# Mutating a nanobody against a HicB family antitoxin

The target is a HicB family antitoxin of a type II toxin-antitoxin system from Lactobacillaceae.

Target sequence: MKYLYYALFTENEQGQYEVEFPDFSPHVATFGNNMSDALKMARDALSGYLLVLEDPDDSLPPTTPPGKITIPQNSLLIPIEVDTTLAREREENILVKKR

Starting nanobody (VHH), numbered sequentially along the chain: QVQLVESGGGLVQAGGSLRLSCAASGFTSSIYADAWFRRAPGKEREFVAAIRSYNDNTYYTDSVKGRFTISRDHAKNTVSLQMNSLRPEDTAVYYCARTDAFGFHPRADYYHYWGQGTRVTVSA

Co-folded model of the target and the binder:
Amino acid sequence: MKYLYYALFTENEQGQYEVEFPDFSPHVATFGNNMSDALKMARDALSGYLLVLEDPDDSLPPTTPPGKITIPQNSLLIPIEVDTTLAREREENILVKKR
Amino acid sequence: QVQLVESGGGLVQAGGSLRLSCAASGFTSSIYADAWFRRAPGKEREFVAAIRSYNDNTYYTDSVKGRFTISRDHAKNTVSLQMNSLRPEDTAVYYCARTDAFGFHPRADYYHYWGQGTRVTVSA
């Protein structure tokens, strides 16, 4: 199943991008050393969190529309789309390879 | 109640290895992340490495990639940091930290629980 949630990306003094998801605050946060890394980490954190929920459809918040999200100064609002079907398949393949 | 206890610090020559352990007790959450931070004299704590409870995904600061390995033993409820090819600049007090959130973060204030730290000294 495909999901989209908006993330706030904030560059810190070390040039890293700190990532949080307002719809899951404070439970899902990550970071990356550059934008490309932070995007990968954001997709990984979101998809992993959705997979950990035992009843995801019952426990998932609705996506807050981007116009209703307060964007702090020096932050970017970035849409993050994940597919839990593909994410679940990747997780199963990783576990098999580690064996 | 809840507790994190580090061990395994010591004095080692440059190029040597050490293994740090962090024993967790009293925690009940199934969603968490563990991290190692370090503080060199006169500096703030800096992020070293983290591992998630879900699928044991890891992340490392660039200065330790390829030298340090974070791992988890679910049976012993411990997190370890294997430190190889140690350098004098790795000298610091190393702290184990845990957050009840899913992801990782470079800021120390993201982490809710902390150990007392273990000292690592790397001599030239």
């Amino acid at each position: 199943m495909k999901y989209l949630y908006y993330a706030l990306f904030t560059e810190n003094e070390q040039g890293q991008y700190e990532v949080e998801f307002p719809d899951f605050s404070p439970h899902v946060a990550t970071f990356g050393n550059n934008m490309s890394d932070a995007l990968k980490m954001a997709r990984d954190a979101l998809s992993g969190y959705l997979l950990v929920l035992e009843d995801p459809d019952d426990s998932l918040p609705p996506t807050t529309p981007p116009g209703k999200i307060t964007i702090p100064q020096n932050s970017l609002l970035i849409p993050i789309e994940v597919d839990t079907t593909l994410a679940r398949e990747r997780e199963e393949n990783i576990l098999v390879k580690k064996r | 109640q809840v507790q994190l206890v580090e061990s395994g610090g010591g004095l080692v020559q440059a190029g040597g290895s050490l293994r740090l352990s962090c024993a967790a007790s009293g925690f009940t959450s199934s969603i968490y992340a563990d991290a190692w931070f370090r503080r060199a004299p006169g500096k703030e704590r800096e992020f070293v490495a983290a591992i998630r409870s879900y699928n044991d995904n890891t992340y490392y600061t660039d200065s330790v990639k390829g030298r340090f390995t974070i791992s988890r033993d679910h049976a012993k409820n411990t997190v370890s940091l294997q430190m190889n090819s140690l350098r004098p600049e790795d000298t610091a007090v190393y702290y184990c930290a845990r957050t009840d959130a899913f992801g990782f973060h470079p800021r120390a204030d993201y982490y809710h629980y902390w150990g007392q730290g273990t000292r690592v000294t790397v001599s030239a």

All structures and outcomes here are predictions from a structural model, plausible but untested by experiment.

## Step 1: R52->L/H105->T

The starting design is our first reference. Its R52, in CDR2, forms a salt bridge with target D44, and its H105, in CDR3, rests against target E18. The variant is predicted to lose affinity and has no reliable pose. Leucine cannot pair with aspartate, which is a plausible cause, but this step does not separate the two mutations.

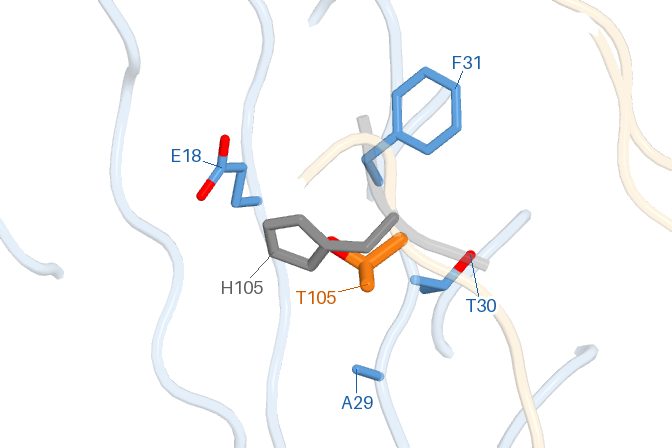
H105->T near target E18, A29, T30 and F31, with the old side chain gray, the new one orange and target residues blue. In every panel, a dashed line is a polar contact in that particular model; the text follows the consensus of the predictions, so the two can differ.

## Step 2: F102->V/H105->L

In CDR3, F102 lies against target helix residues A45, G48 and Y49 and makes a backbone hydrogen bond with target H27. H105 touches target E18. The variant is modelled to bind about as well, so the reference stays.

V102 gives up target G48 but adds a backbone bond to A29, while L105 touches target E18, A29 and T30. These gains may offset the missing ring.

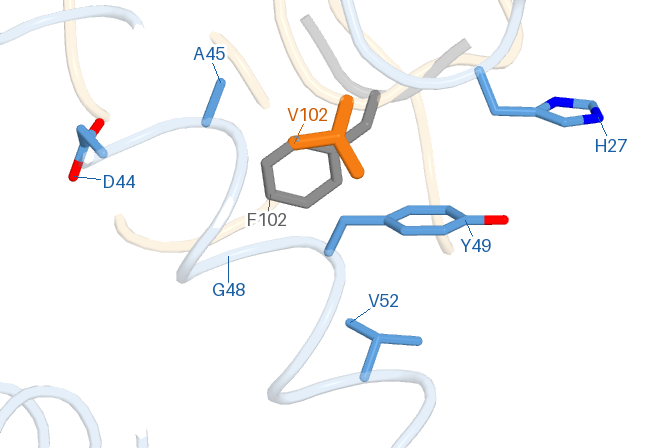
F102->V beside target H27, A45, G48 and Y49.

## Step 3: F104->G

F104, in CDR3, packs against target F31 and M41 and bonds to the backbone of target A29. The predicted effect of glycine on binding is neutral. G104 only grazes the target and binder Y59 loses its hydrogen bond to target N33, while binder R107 gains packing against target E18. The large ring apparently brings little net benefit.

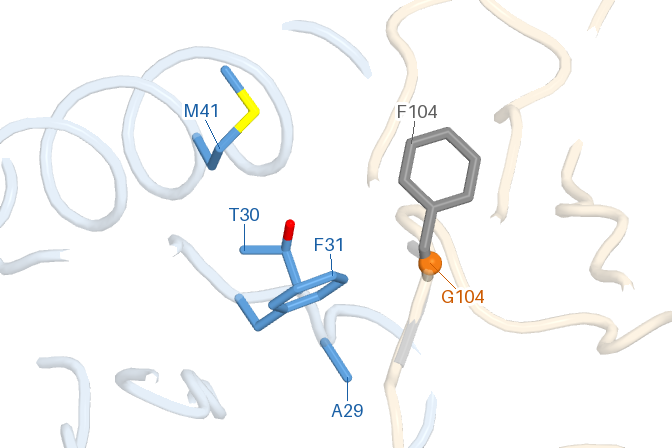
F104->G with target A29, T30, F31 and M41.

## Step 4: G103->F/P106->R

In CDR3, G103 just brushes target A29, and P106 sits against target strand residues E18 and F31. The variant is expected to lose affinity, and it cannot be placed with confidence. Glycine permits unusual backbone angles and proline restricts them, so replacing either could disturb the loop's shape.

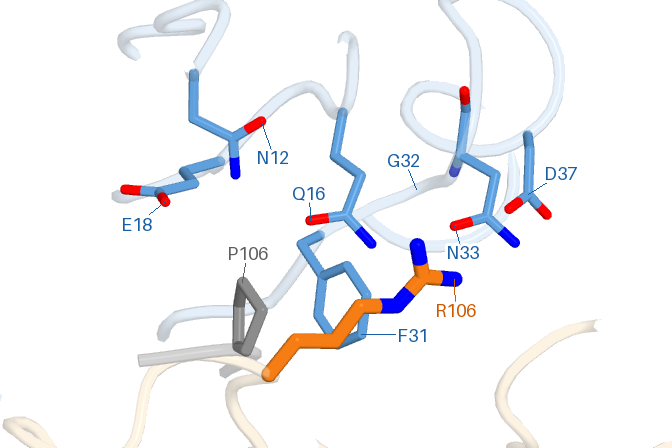
P106->R, laid onto the reference pose, near target Q16, E18, F31 and N33.

## Step 5: F104->Y/R107->K

F104 contacts target A29, F31 and M41, and R107, further along CDR3, forms a salt bridge with target E18. The variant is predicted to bind about as well. Y104 repeats the phenylalanine's contacts and K107 keeps the salt bridge, although binder N55 loses its packing on target E91. Retaining a ring and a positive charge probably explains why so little changes.

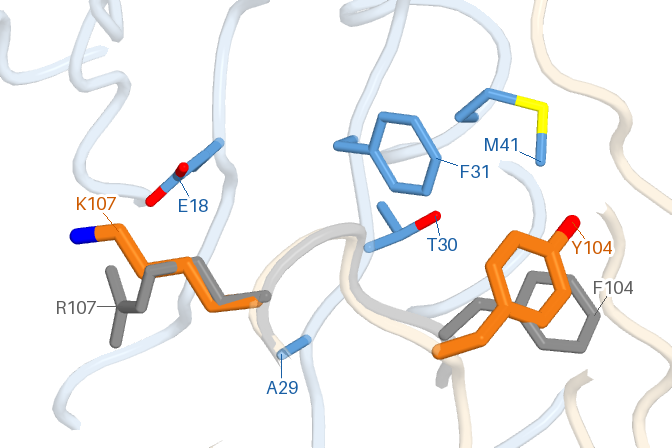
F104->Y/R107->K with target E18, A29, F31 and M41.

## Step 6: Y54->F/P106->W

Y54, in CDR2, lies against target helix residues G48, L51, V52 and E91, while P106 touches target E18 and F31. The computed effect on binding is negative, and no dependable pose emerges. Exchanging proline for bulky tryptophan is more drastic than removing a hydroxyl, but either could be responsible.

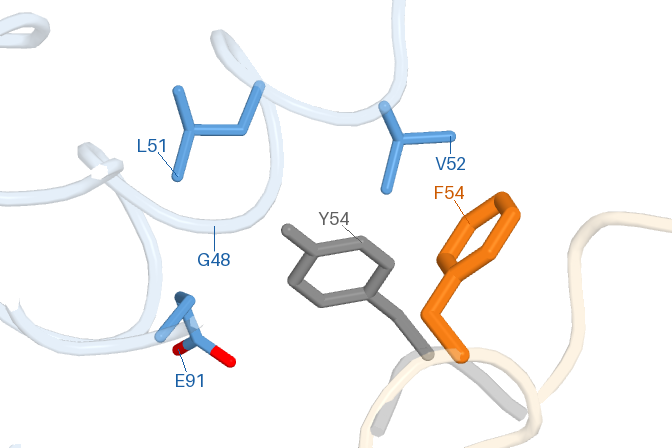
Y54->F, laid onto the reference pose, beside target G48, L51, V52 and E91.

## Step 7: Y54->M

Here Y54 changes alone, at its contact with target G48, L51, V52 and E91. The variant is predicted to keep the affinity of the reference. M54 touches only target V52, which suggests that a flexible hydrophobic side chain can stand in for the ring.

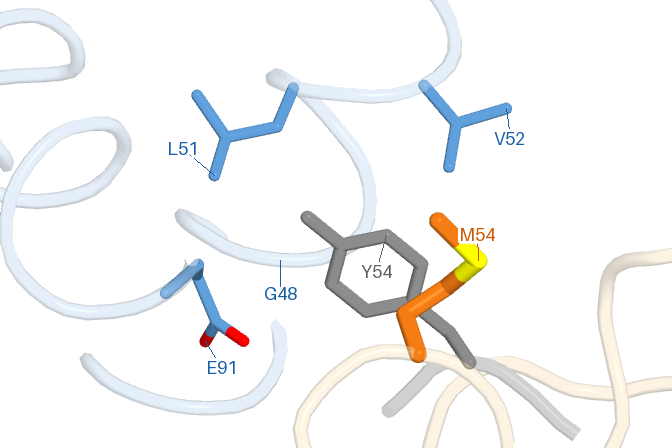
Y54->M with target G48, L51, V52 and E91.

## Step 8: H105->G

This mutation removes the CDR3 side chain that leans on target E18. In the model, the variant binds about as well. G105 scarcely reaches target F31, and binder R107 now packs against target E18. The histidine seems dispensable, perhaps because the arginine takes over its contact.

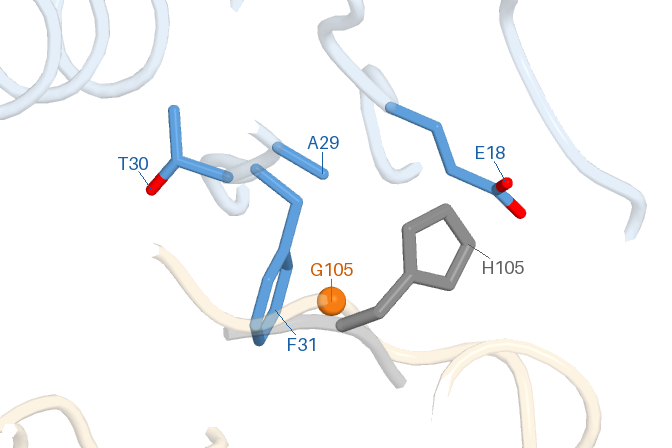
H105->G near target E18, A29, T30 and F31.

## Step 9: R52->K/F104->N

R52 pairs with target D44, and the F104 ring covers target F31 and M41. The predicted effect on binding is negative, with no trustworthy pose. Lysine keeps the charge but lacks arginine's reach and broad hydrogen-bonding group, while asparagine puts a polar group beside a hydrophobic patch. Either might account for the loss.

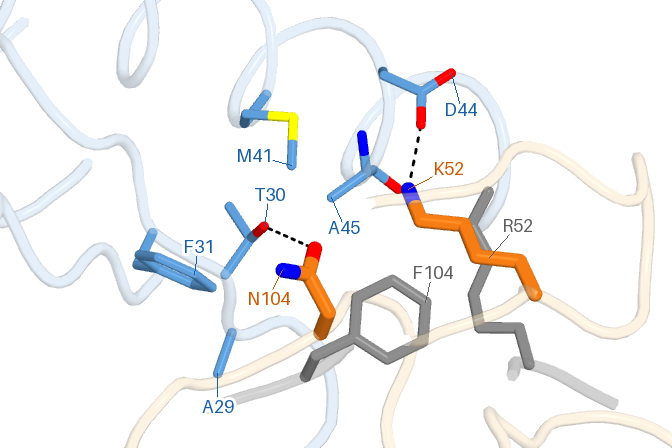
R52->K/F104->N with target F31, M41, D44 and A45.

## Step 10: F104->A

Alanine leaves just a methyl group where F104 meets target F31 and M41. The variant is expected to match the reference in affinity. A104 retains the backbone bond to target A29. As with glycine, binder R107 gains packing on target E18 and binder Y59 loses its bond to target N33. Again the ring appears unnecessary.

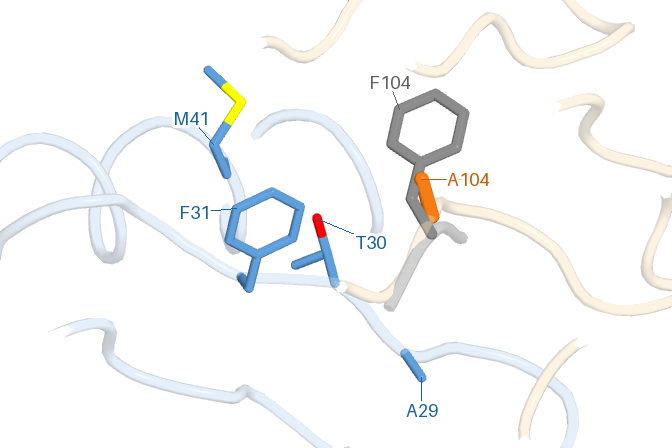
F104->A beside target A29, T30, F31 and M41.

## Step 11: F102->L/F104->M

Both CDR3 phenylalanines change: F102 at target A45, G48 and Y49, and F104 at target F31 and M41. The variant is predicted to bind worse, and its pose is uncertain. Each ring has been removed before without a net penalty, so the cause could be the shapes of these replacements or the loss of both rings together.

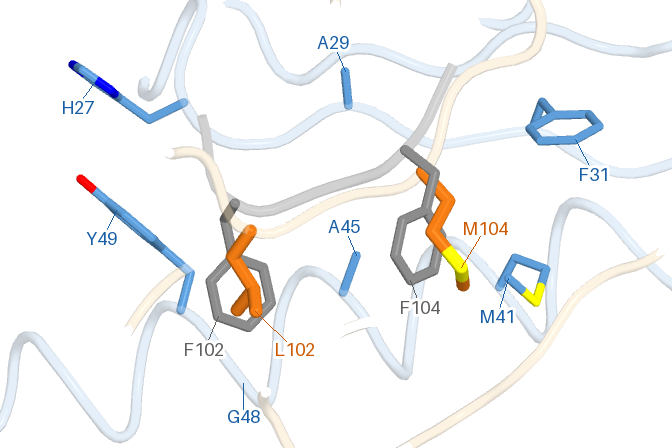
F102->L/F104->M with target F31, M41, A45, G48 and Y49.

## Step 12: F102->Y/H105->D

F102 faces target A45, G48 and Y49, and H105 touches target E18. The modelled effect on binding is negative, with no reliable pose to inspect. Aspartate may be repelled by target E18, or the added hydroxyl may fit poorly against the helix.

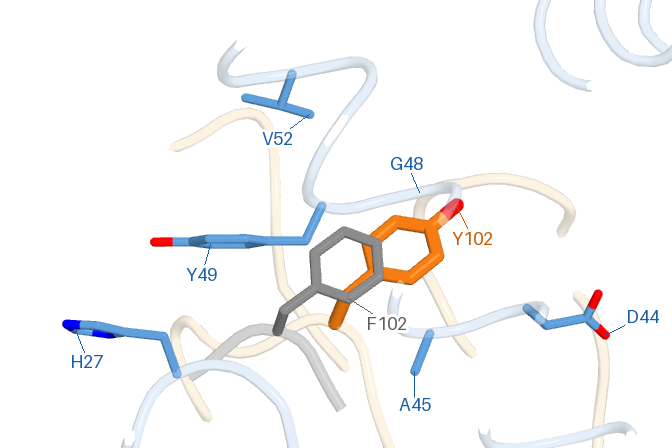
F102->Y near target H27, D44, A45, G48 and Y49.

## Step 13: A101->I/H105->T

In CDR3, A101 touches target loop residue H27, and H105 rests on target E18. The variant is predicted to gain affinity and becomes the reference, carrying both mutations forward.

I101 packs against target V28 and A29, while T105 only skims target F31. Binder F104 adds a backbone bond to target F31, and binder R107 adds packing on target E18. Isoleucine may cover the hydrophobic loop better, and threonine may let CDR3 settle, though neither is tested alone. H105->T also appeared in step 1, so suspicion for that loss now falls on R52->L.

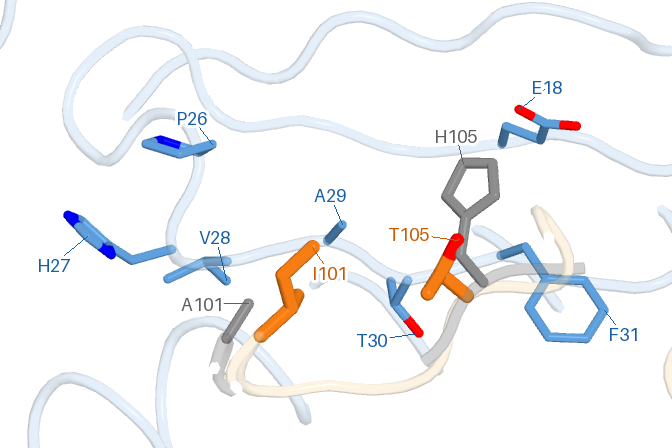
A101->I/H105->T with target E18, H27, V28, A29 and F31.

## Step 14: Y54->W

In the new reference, Y54 touches target V52 and E91 and hydrogen-bonds to the latter. The variant is computed to bind worse. W54 makes no lasting contact with the target. Binder I101 trades target V28 for H27, and binder F102 trades target A45 for V52. Since methionine was tolerated earlier, tryptophan's bulk is a likelier cause than the missing hydroxyl.

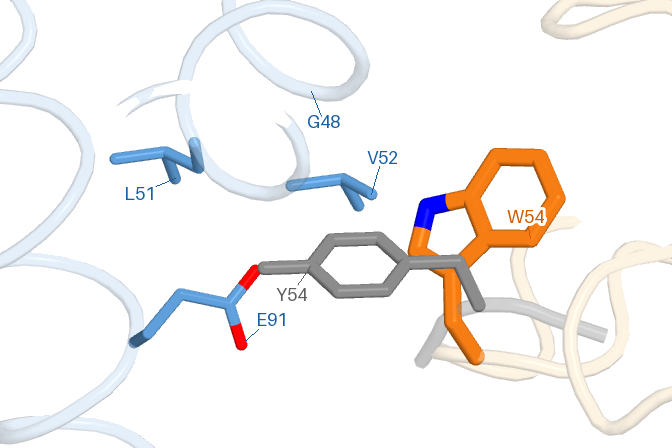
Y54->W beside target G48, L51, V52 and E91.

## Step 15: F104->G

F104 now hydrogen-bonds through its backbone to target A29, T30 and F31, with its ring against target F31 and M41. The predicted effect of glycine is positive, and the variant becomes the reference.

G104 keeps only the bond to target A29, and binder T105 settles against that residue too. In the binder framework, Y60 gains a backbone bond to target N33 and T61 bonds to target Q16, while Y59 loses its bonds to target N33 and D37. Removing the ring may let the nanobody seat differently. The same mutation was neutral in step 3, so its value appears to depend on the accompanying CDR3 residues.

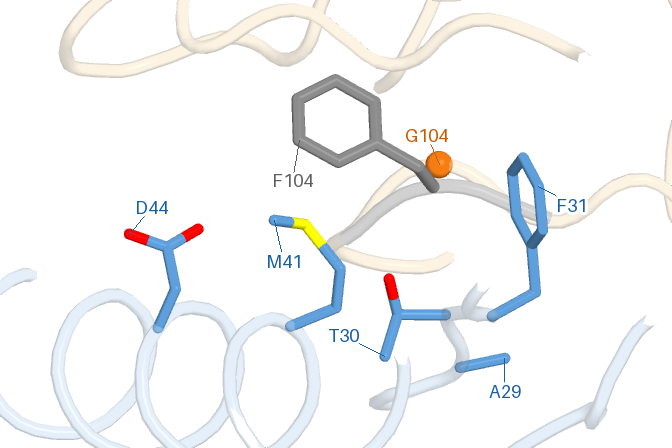
F104->G with target A29, T30, F31, M41 and D44.

## Step 16: T105->E

T105 lies against target A29. The variant is predicted to lose a great deal of affinity, and no convincing pose is found. Glutamate brings a long, negatively charged side chain near target E18, so repulsion is a reasonable inference. That fits the loss with aspartate in step 12 and the tolerance of several uncharged residues here.

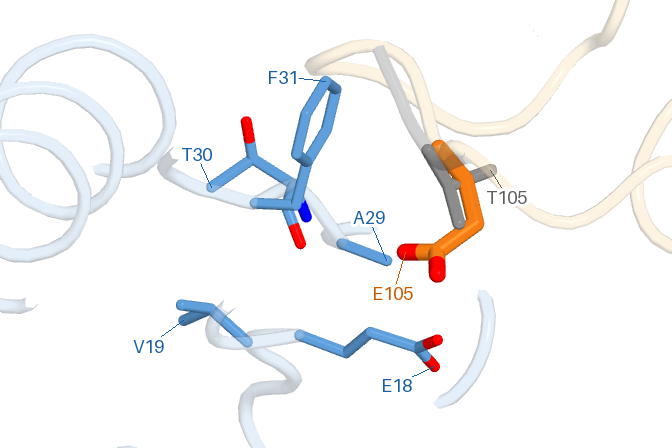
T105->E near target E18, A29, T30 and F31.

## Step 17: N55->H/Y59->L

In CDR2, N55 touches and hydrogen-bonds to target E91, and Y59 packs against target F31 and M41. The variant is modelled to bind far worse.

H55 bonds to target D44 instead, and L59 touches target Q16, F31 and N33. The framework bonds from Y60 and T61 disappear, as does the packing of binder D62 on target N33. Leucine may disrupt that framework patch, but the lost bond to target E91 could matter too.

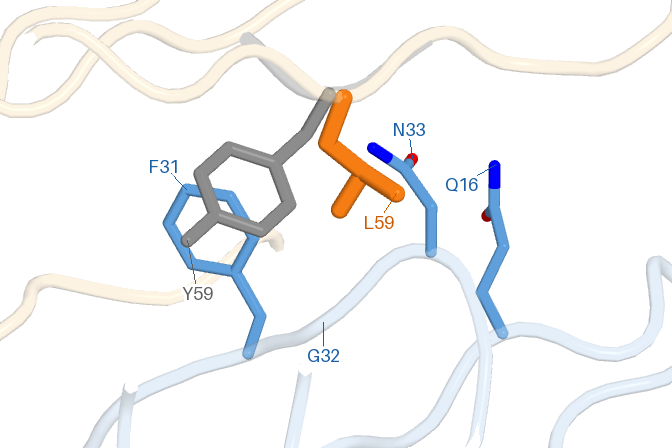
Y59->L, with the old binder laid onto the new pose, near target Q16, F31, G32 and N33.

## Step 18: R107->W

R107 packs against target E18 and forms a salt bridge with it. The computed effect on binding is strongly negative. W107 touches target E18 and F31, but the pose shifts. Binder framework residue F47 leaves target F31, and binder Y54 exchanges target L51 and V52 for G48. Lysine was tolerated in step 5, so the lost charge is a likely cause, perhaps compounded by bulk.

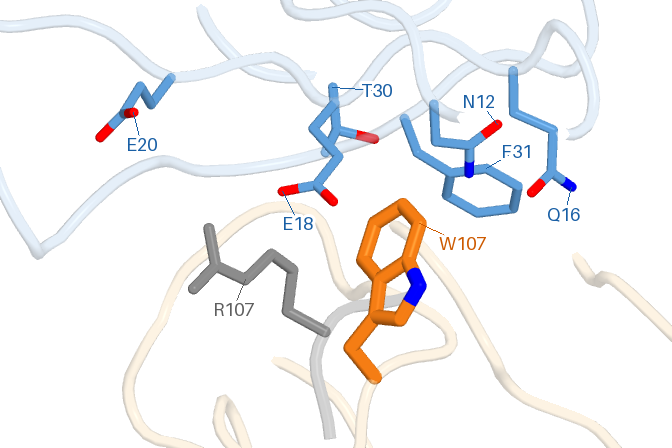
R107->W with target Q16, E18, E20 and F31.

## Step 19: N57->R

N57, in CDR2, hydrogen-bonds to target helix residue D44. The variant is predicted to gain affinity and becomes the reference. R57 packs against target D44 and forms a salt bridge with it, alongside the one from binder R52. Replacing a neutral hydrogen bond with a charged pairing probably explains the gain.

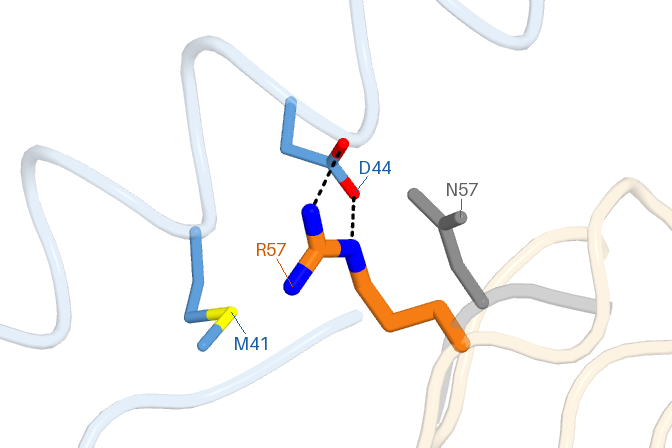
N57->R beside target M41 and D44.

## The final design

The best design is N57->R/A101->I/F104->G/H105->T. It is predicted to bind far better than the start, and its interface is modelled with confidence.

Final sequence: QVQLVESGGGLVQAGGSLRLSCAASGFTSSIYADAWFRRAPGKEREFVAAIRSYNDRTYYTDSVKGRFTISRDHAKNTVSLQMNSLRPEDTAVYYCARTDIFGGTPRADYYHYWGQGTRVTVSA

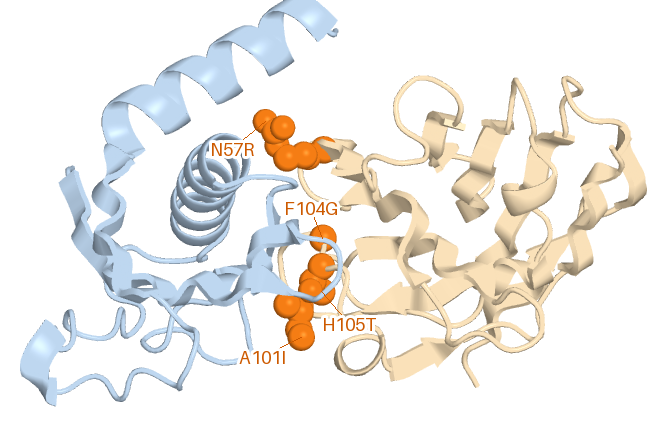
The final complex, with the target pale blue, the binder pale orange and side chains that differ from the start as orange spheres.

## What this target wants from a binder

The predictions favor positive charge at two acidic sites. Binder R52 and R57 pair with target D44, and binder R107 pairs with target E18 and E20. Lysine appears acceptable at 107.

In CDR3, they favor hydrophobic I101 against target V28 and A29, and F102 against the target helix at A45, G48 and Y49, with backbone bonds to target H27 and A29. These work best with glycine at 104 and a small, uncharged threonine at 105.

Elsewhere, the favored design keeps binder F47, Y59 and P106 on target F31, framework residues 60 to 62 at target Q16 and N33, and binder N55 bonded to target E91. Binder position 54 suits tyrosine or methionine against target V52.

The predictions argue against an acidic residue at binder position 105 and tryptophan at 54 or 107. They also discourage replacing binder R52, N55, Y59, G103 or P106, although that evidence comes only from paired mutations.